# Mutating a nanobody against a lipoyl-binding domain

The target was a lipoyl-binding domain-containing protein from unclassified Spirochaetota.

Target sequence: MAKAVVMPRSDVMTTESTFIVWLKDVGEPVEIGEPLFQVETEKSVLDIESLYEGVLLETFAEPGQVYGIGVPIGIIGSPGEKYDREALLGRKENSE

Starting nanobody, numbered sequentially along the chain: QVQLQESGGGSVQAGGSLRLSCVASGSISSIYLSDWYRQAPGKQRELVAGISSSGTTPYGDFVKGRFTISRDNAKNTVYLQMDSLKPEDTAVYYCAAFASDRSGSAGLYWGHGTQVTVSS

Predicted complex (target, then binder):
């Protein structure tokens, strides 16, 4: 089943981090514990390891953009897997 | 809080063209991804096209080169150019954006939809 890759908390006080670069390409296999992307903190640039195995299906993060902790920035799943973006990304209430 | 408003829908004969627009407004901090979806009566909603902040543009298989998504970041507007329209394209078209508001809350926001009707 497809899983959302989220901006992780790098320490207790962090509420957001800057996305640097993906270390994997869309379509590339990913193993648990493998470096997947880099983020910038106040002190350093960190490699973030994958929590999931599969294939990187889609990415949303742009270099230099700031993302809050827990915000989805990519999707990992089985090769060719179709997934429900609304379920993985979370629906916000619109002003209907 | 982010609001999306579609426009440009309407009725057209098969083979015709329409251009849909989606304007985002409100307390927008960032837009990470913009999508067009469609839903015909009795069918599941399906992705038509998406455009990421990095410019990647996936299309639904049924598009087959007939539609083009684009955006104008200065206007917070996303477009869907629909050419060579078929009766099968008849549906309500929804714009969606994966965005954060100024409070830092992120998620998918949805427009209200615009009807596209293609007559044979």
């Amino acid at each position: 089943m497809a899983k959302a890759v989220v901006m992780p908390r790098s320490d207790v006080m962090t509420t957001e981090s800057t996305f640097i670069v993906w270390l994997k390409d869309v379509g590339e296999p990913v193993e648990i514990g493998e470096p997947l992307f880099q983020v910038e903190t106040e002190k350093s640039v960190l490699d973030i390891e994958s929590l999931y195995e599969g294939v990187l299906l889609e990415t949303f993060a742009e270099p230099g953009q700031v993302y809050g902790i827990g915000v989805p920035i990519g999707i990992i799943g089985s090769p060719g897997e179709k997934y429900d973006r609304e379920a993985l990304l979370g629906r916000k209430e619109n002003s209907e | 809080q982010v609001q999306l408003q579609e426009s440009g829908g309407g009725s057209v004969q098969a083979g015709g063209s329409l251009r849909l627009s989606c304007v985002a407004s409100g307390s927008i901090s960032s837009i990470y991804l913009s999508d067009w979806y469609r839903q015909a009566p009795g069918k599941q909603r399906e992705l038509v096209a998406g455009i990421s902040s990095s410019g990647t543009t996936p299309y639904g298989d049924f598009v087959k080169g007939r539609f083009t998504i684009s955006r104008d970041n200065a206007k917070n507007t996303v477009y869907l150019q629909m050419d060579s329209l078929k009766p099968e394209d008849t549906a309500v078209y929804y714009c969606a954006a994966f965005a954060s508001d100024r409070s830092g809350s992120a998620g998918l926001y949805w427009g209200h939809g615009t009807q596209v009707t293609v007559s044979s």

All structures and binding outcomes described here were predicted by computation, and none was measured in an assay.

## Trial 1: S53->T/S54->T/F98->Y

Two serines in the binder's CDR2 loop each gained a methyl group, and F98 in CDR3 gained a hydroxyl. Their original contacts were unknown, because the starting design could not be placed reliably on the target. Predicted affinity fell. The variant's placement was also uncertain, leaving the loss unexplained.

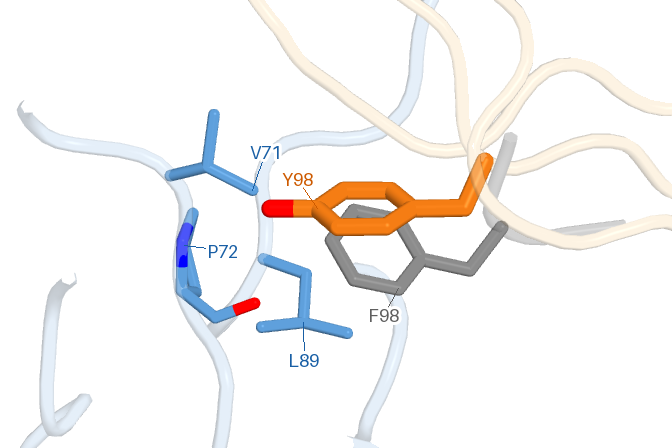
Binder mutation F98->Y, with the old side chain in gray, the new one in orange, and target V71, P72 and L89 in blue. Only one of the repeated predictions is pictured each time, with dashes for its possible hydrogen bonds; the description keeps to bonds found in a majority of the models.

## Trial 2: D35->Q/A106->I

The starting binder lost a negative charge at D35 in CDR1 and received a larger, branched side chain at A106 in CDR3. It was predicted to bind worse. With no dependable pose, neither change could be tied to a contact, and both were dropped.

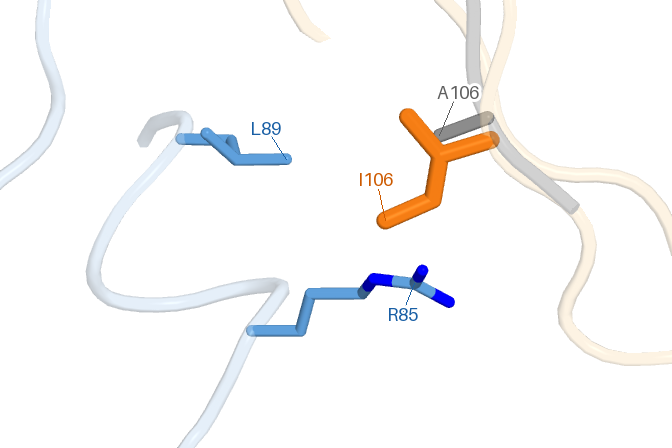
Binder mutation A106->I with target R85 and L89, the old binder laid onto the new pose.

## Trial 3: Y32->A/L33->N

These mutations removed an aromatic ring from the binder's CDR1 and made the neighboring leucine polar. They were expected to reduce affinity relative to the start. Lost hydrophobic surface may have mattered, although the pose was too uncertain to show it.

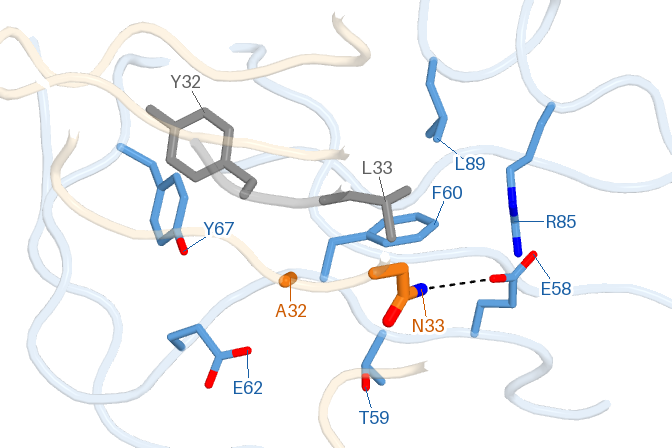
Binder mutations Y32->A/L33->N with target residues including F60, E62 and Y67.

## Trial 4: D101->S/S105->R/A106->V

The binder's CDR3 became more positive, losing an aspartate and gaining an arginine, while A106 grew to valine. Predicted affinity dropped below that of the start, and no trustworthy interface emerged to explain why.

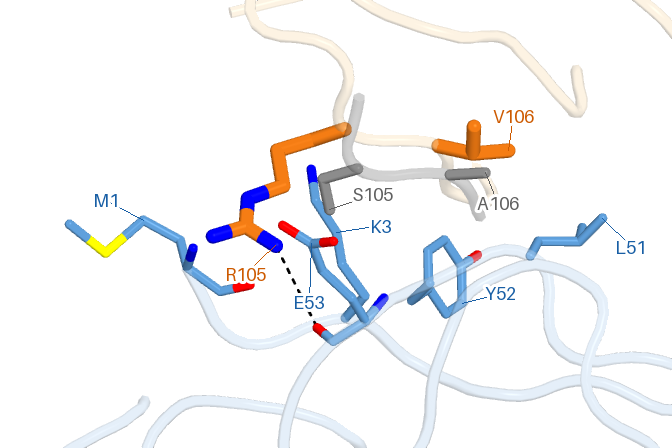
Binder mutations S105->R/A106->V with target M1, K3, L51, Y52 and E53, the old binder superimposed on the new pose.

## Trial 5: S34->T/S52->T

Binder S34 in CDR1 and S52 in CDR2 became threonines, keeping their hydroxyls while adding a little bulk. Predicted affinity was essentially unchanged, and the pose remained unresolved. The starting sequence stayed the best design so far.

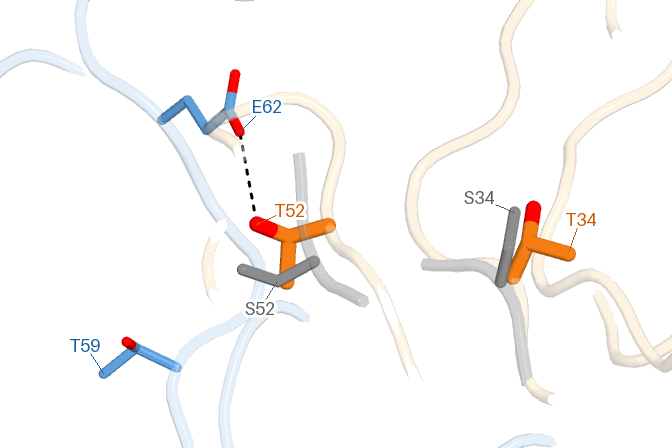
Binder mutations S34->T/S52->T with target T59 and E62.

## Trial 6: S30->E/F98->W

An acidic side chain entered the binder's CDR1, and the ring at position 98 in CDR3 was enlarged. The variant was predicted to bind worse than the start. Without reliable contacts, the effects of charge and bulk could not be separated.

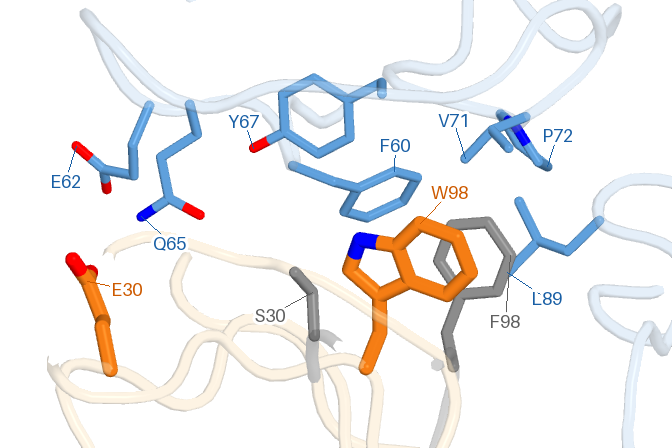
Binder mutations S30->E/F98->W with target residues including F60, Y67, P72 and L89.

## Trial 7: L33->N/S54->R

Asparagine again replaced binder L33, this time alongside a long, positive arginine in CDR2. Predicted affinity fell, and the pair was discarded. This echoed trial 3, but neither trial isolated L33->N or gave a credible pose.

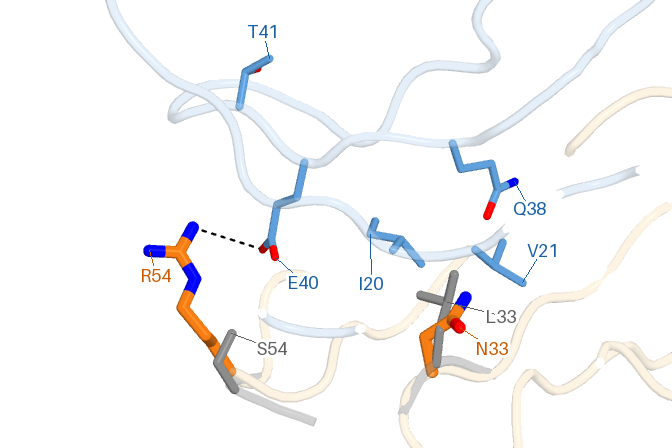
Binder mutations L33->N/S54->R with target I20, V21, Q38, E40 and T41, the old binder overlaid on the new pose.

## Trial 8: T57->R/F98->L/G107->S

The binder gained a positive charge in CDR2, while CDR3 traded an aromatic ring for leucine and a flexible glycine for serine. The combination was expected to reduce affinity, for reasons its uncertain placement could not reveal. The starting design was retained.

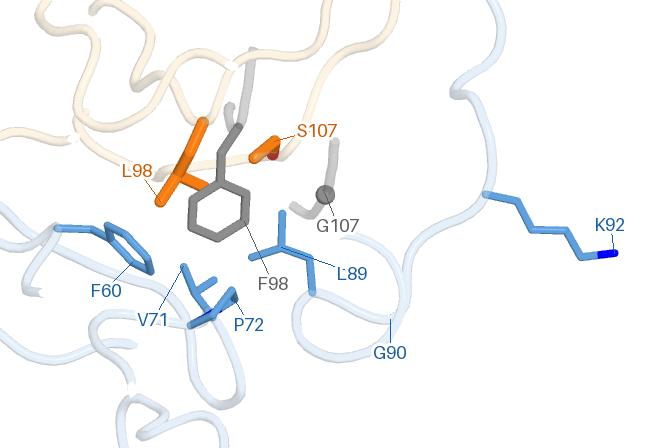
Binder mutations F98->L/G107->S with target residues including F60, P72, L89 and K92.

## Trial 9: F98->L/Y109->W

Leucine again replaced binder F98, now with tryptophan in place of Y109, also in CDR3. Neither original residue had contacts that could be assigned. Predicted affinity rose, and this became the best design so far.

The binder now had a defined pose. Its L98 rested against target F60 and P72, a nonpolar patch suited to leucine, and its W109 lay against target K92, whose long side chain can pack along an indole ring. Since F98->L had also appeared in trial 8, it did not guarantee a gain. The tryptophan may have supplied the benefit, or the earlier companion mutations may have masked one from leucine.

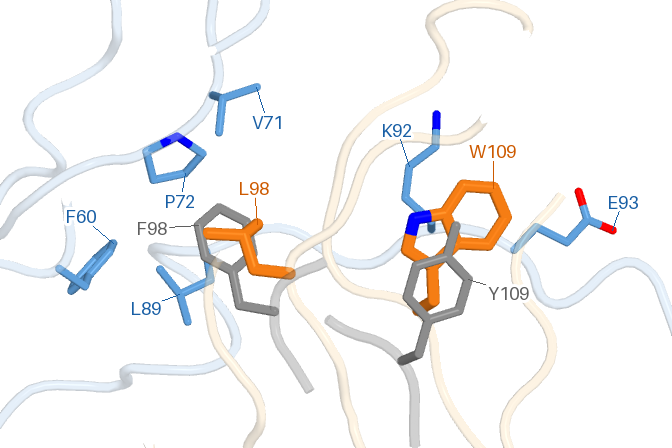
Binder mutations F98->L/Y109->W with target residues including F60, P72 and K92.

## Trial 10: S52->T/S54->G/T56->S

These mutations altered CDR2 of the trial 9 design. Binder S52 had packed against target F60 and binder S54 against target E62, while binder T56 had only grazed target T59. The variant was predicted to bind far better, and all three mutations were carried forward.

Binder T52 kept the contact with target F60 and added a hydrogen bond to target E62, which the smaller G54 and S56 of the binder merely brushed. Elsewhere, the backbone of binder A106 gained a hydrogen bond to target K92, and the backbones of binder L108 and target L89 formed another. Binder Y32 lost its contact with target Q65.

Threonine offers both a methyl group and a hydroxyl, a good match for a ring beside a carboxylate. Yet S52->T had brought no gain with S34->T in trial 5, so any benefit probably depended on its smaller neighbors or the altered CDR3.

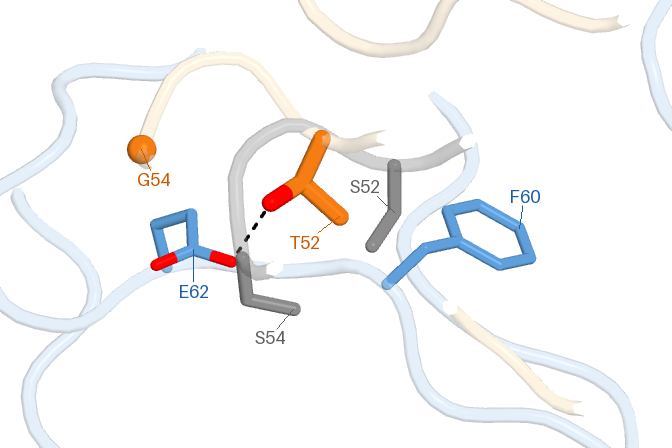
Binder mutations S52->T/S54->G with target F60 and E62.

## Trial 11: Y32->P/L33->F

In CDR1, proline replaced binder Y32, which had lain against target Y67 and V71, and phenylalanine replaced binder L33, which had touched target F60. Predicted affinity fell sharply from that of the trial 10 design, and the pose became unreliable. Proline may have removed useful ring packing and constrained the loop, or phenylalanine may have crowded target F60.

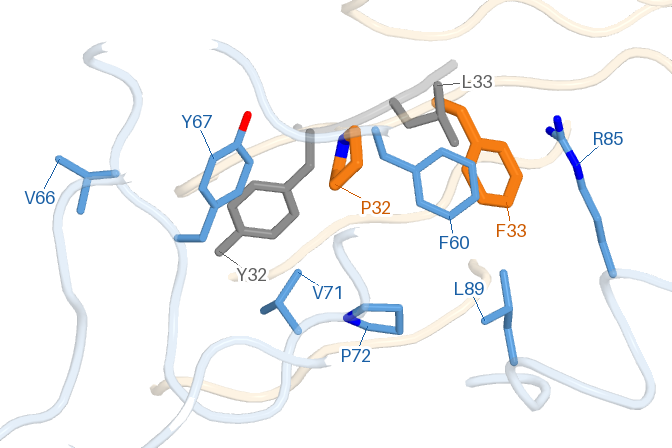
Binder mutations Y32->P/L33->F with target residues including F60, Y67 and V71.

## Trial 12: L108->E/W109->T

Two hydrophobic CDR3 residues became glutamate and threonine. Binder L108 had packed against target E86 and L89, with main-chain hydrogen bonds to target L89, G90 and K92. Binder W109 had rested on target K92. The mutations were expected to reduce affinity greatly and were not kept.

Binder E108 still touched target L89 and held the backbone bonds to target G90 and K92, but binder T109 only skimmed target K92 and N94. Hydrogen bonds were also lost from binder T52 to target E62 and from binder S105 and A106 to target K92. A new salt bridge between binder D101 and target K92 did not compensate. Reduced packing and an acid placed near target E86 were plausible causes.

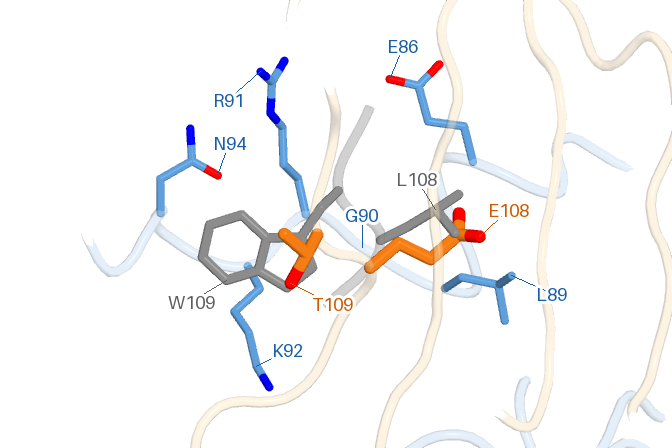
Binder mutations L108->E/W109->T with target residues including E86, L89, K92 and N94.

## Trial 13: T52->Y/P58->Y/L108->F

Aromatic rings replaced three binder residues: T52, which had engaged target F60 and E62; P58 in CDR2, which had lightly touched target T59; and L108, which had nestled against target E86 and L89. The variant was predicted to bind much worse than the best design so far. No dependable pose remained, so crowding by the rings was only a possible explanation.

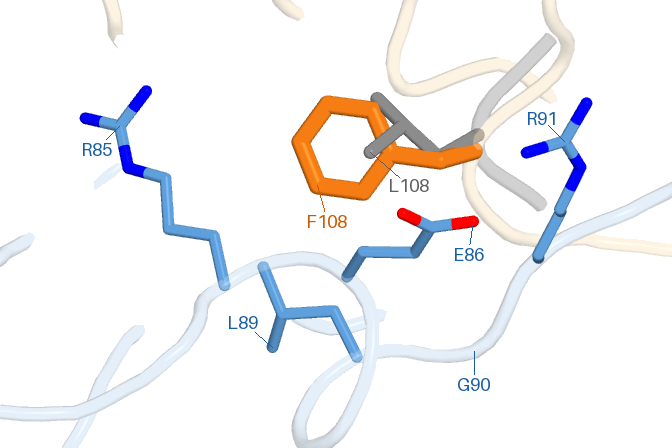
Binder mutation L108->F with target R85, E86, L89, G90 and R91.

## Trial 14: S53->K/L98->A

Binder S53, which had hydrogen-bonded to target Q65, became lysine. Binder L98, which had met target F60 and P72, shrank to alanine. Predicted affinity fell steeply, and the pair was set aside. The new contacts were uncertain, but lysine may have been too long to preserve the hydrogen bond, and alanine too short to reach the nonpolar patch.

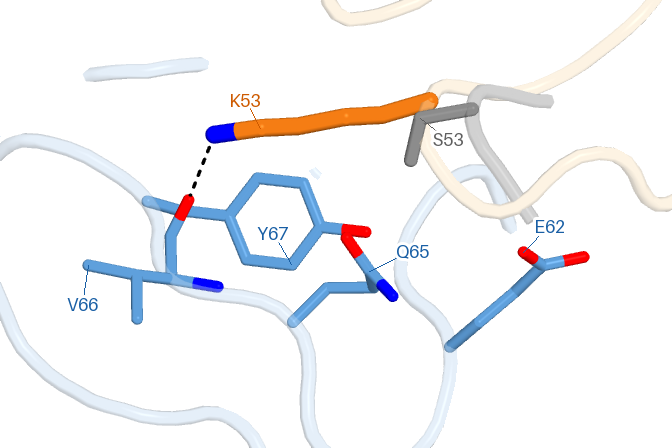
Binder mutation S53->K with target E62, Q65, V66 and Y67.

## Trial 15: L33->A/D35->G/S56->A

Three binder side chains were trimmed. L33 had packed against target F60, D35 had formed a salt bridge with target R85, and S56 had made marginal contact with target E62. The variant was predicted to bind far worse and was discarded. It had no reliable placement, but losing the CDR1 packing and charge pair seemed likelier to matter than losing the serine hydroxyl.

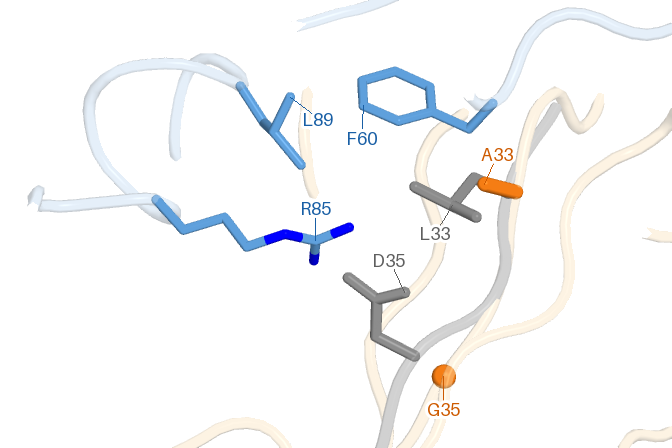
Binder mutations L33->A/D35->G with target F60, R85 and L89, the variant laid onto the earlier design's pose.

## Trial 16: Y32->V/T52->L/S53->N

Valine replaced binder Y32, whose partners had been target Y67 and V71. Leucine and asparagine replaced binder T52 and S53, which had hydrogen-bonded to target E62 and Q65, respectively. Together they were expected to reduce affinity substantially, leaving the trial 10 design in place. The pose was again uncertain. Leucine's side chain cannot hydrogen-bond, which may have contributed along with the missing ring and the longer residue at binder position 53.

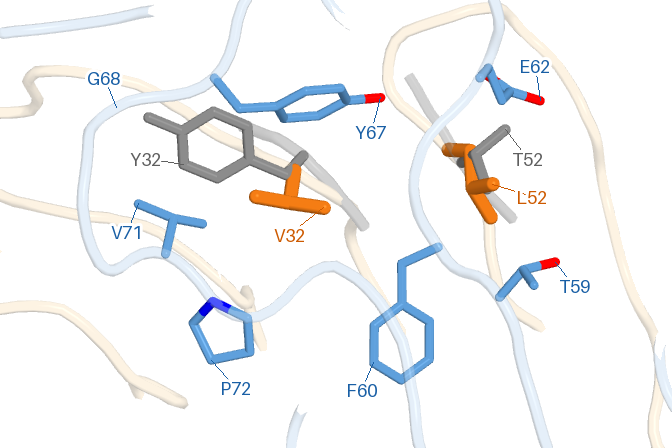
Binder mutations Y32->V/T52->L with target residues including F60, E62, Y67 and V71.

## Trial 17: P58->I/S105->D

Binder P58, scarcely in contact with target T59, became isoleucine. Binder S105 in CDR3, hydrogen-bonded to target K92, became aspartate. The pair was expected to enhance affinity and was kept.

Binder I58 packed against target E58, and binder D105 formed a salt bridge with target K92. The backbone hydrogen bonds from binder A106 to target K92 and from binder L108 to target L89 disappeared. Added packing and charge pairing probably outweighed these losses, although neither mutation was tested alone.

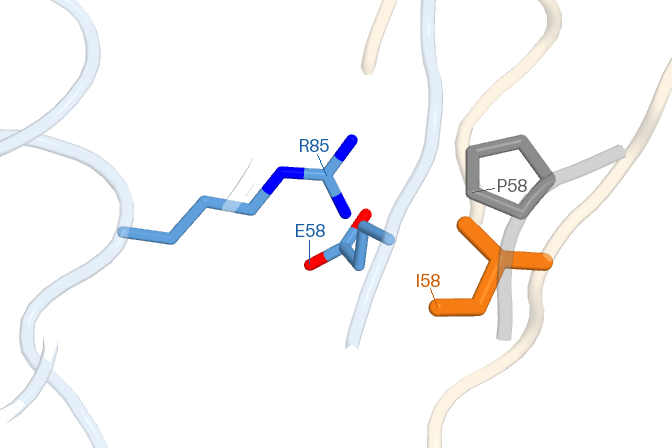
Binder mutation P58->I with target E58 and R85, the old binder laid onto the new pose.

## What this target wants from a binder

The best design overall came from trial 17. It carried S52->T/S54->G/T56->S/P58->I/F98->L/S105->D/Y109->W and was predicted to bind far better than the start.

Final sequence: QVQLQESGGGSVQAGGSLRLSCVASGSISSIYLSDWYRQAPGKQRELVAGITSGGSTIYGDFVKGRFTISRDNAKNTVYLQMDSLKPEDTAVYYCAALASDRSGDAGLWWGHGTQVTVSS

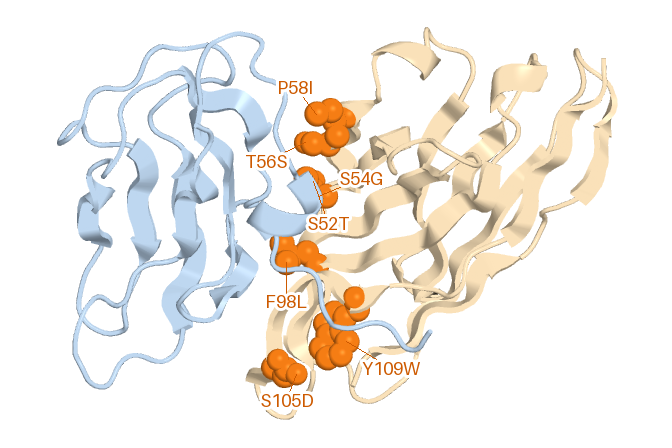
The final complex, with the target pale blue, the binder pale orange, and side chains that differ from the start as orange spheres.

The predictions favored hydrophobic packing of matched size: binder Y32 on target Y67 and V71, binder L33 on target F60, and binder L98 on target P72 and L89. In CDR2, they favored small hydroxyl residues, with binder T52 meeting target F60 and E62 and binder S53 bonding to target Q65. Small residues at binder positions 54 and 56 and an aliphatic one at 58 accompanied them.

Around the target's C-terminal helix, the favored design combined packing with complementary charge. Binder D35, framework R45 and D105 paired with target R85, E86 and K92, respectively, although binder R45 also lay near the like-charged target R91. Binder L108 packed against target E86 and L89 and bonded to the target backbone at G90 and K92, while binder W109 lay along that lysine. The binder's framework residues Y37, L47 and W110 added packing but were never varied.

The predictions disfavored variants that removed the rings at binder positions 32 or 109, replaced L33 or D35, put large residues at 52 or 53, cut 98 to alanine, or made 108 acidic or aromatic. Because every trial combined mutations, these preferences at individual positions remained inferences.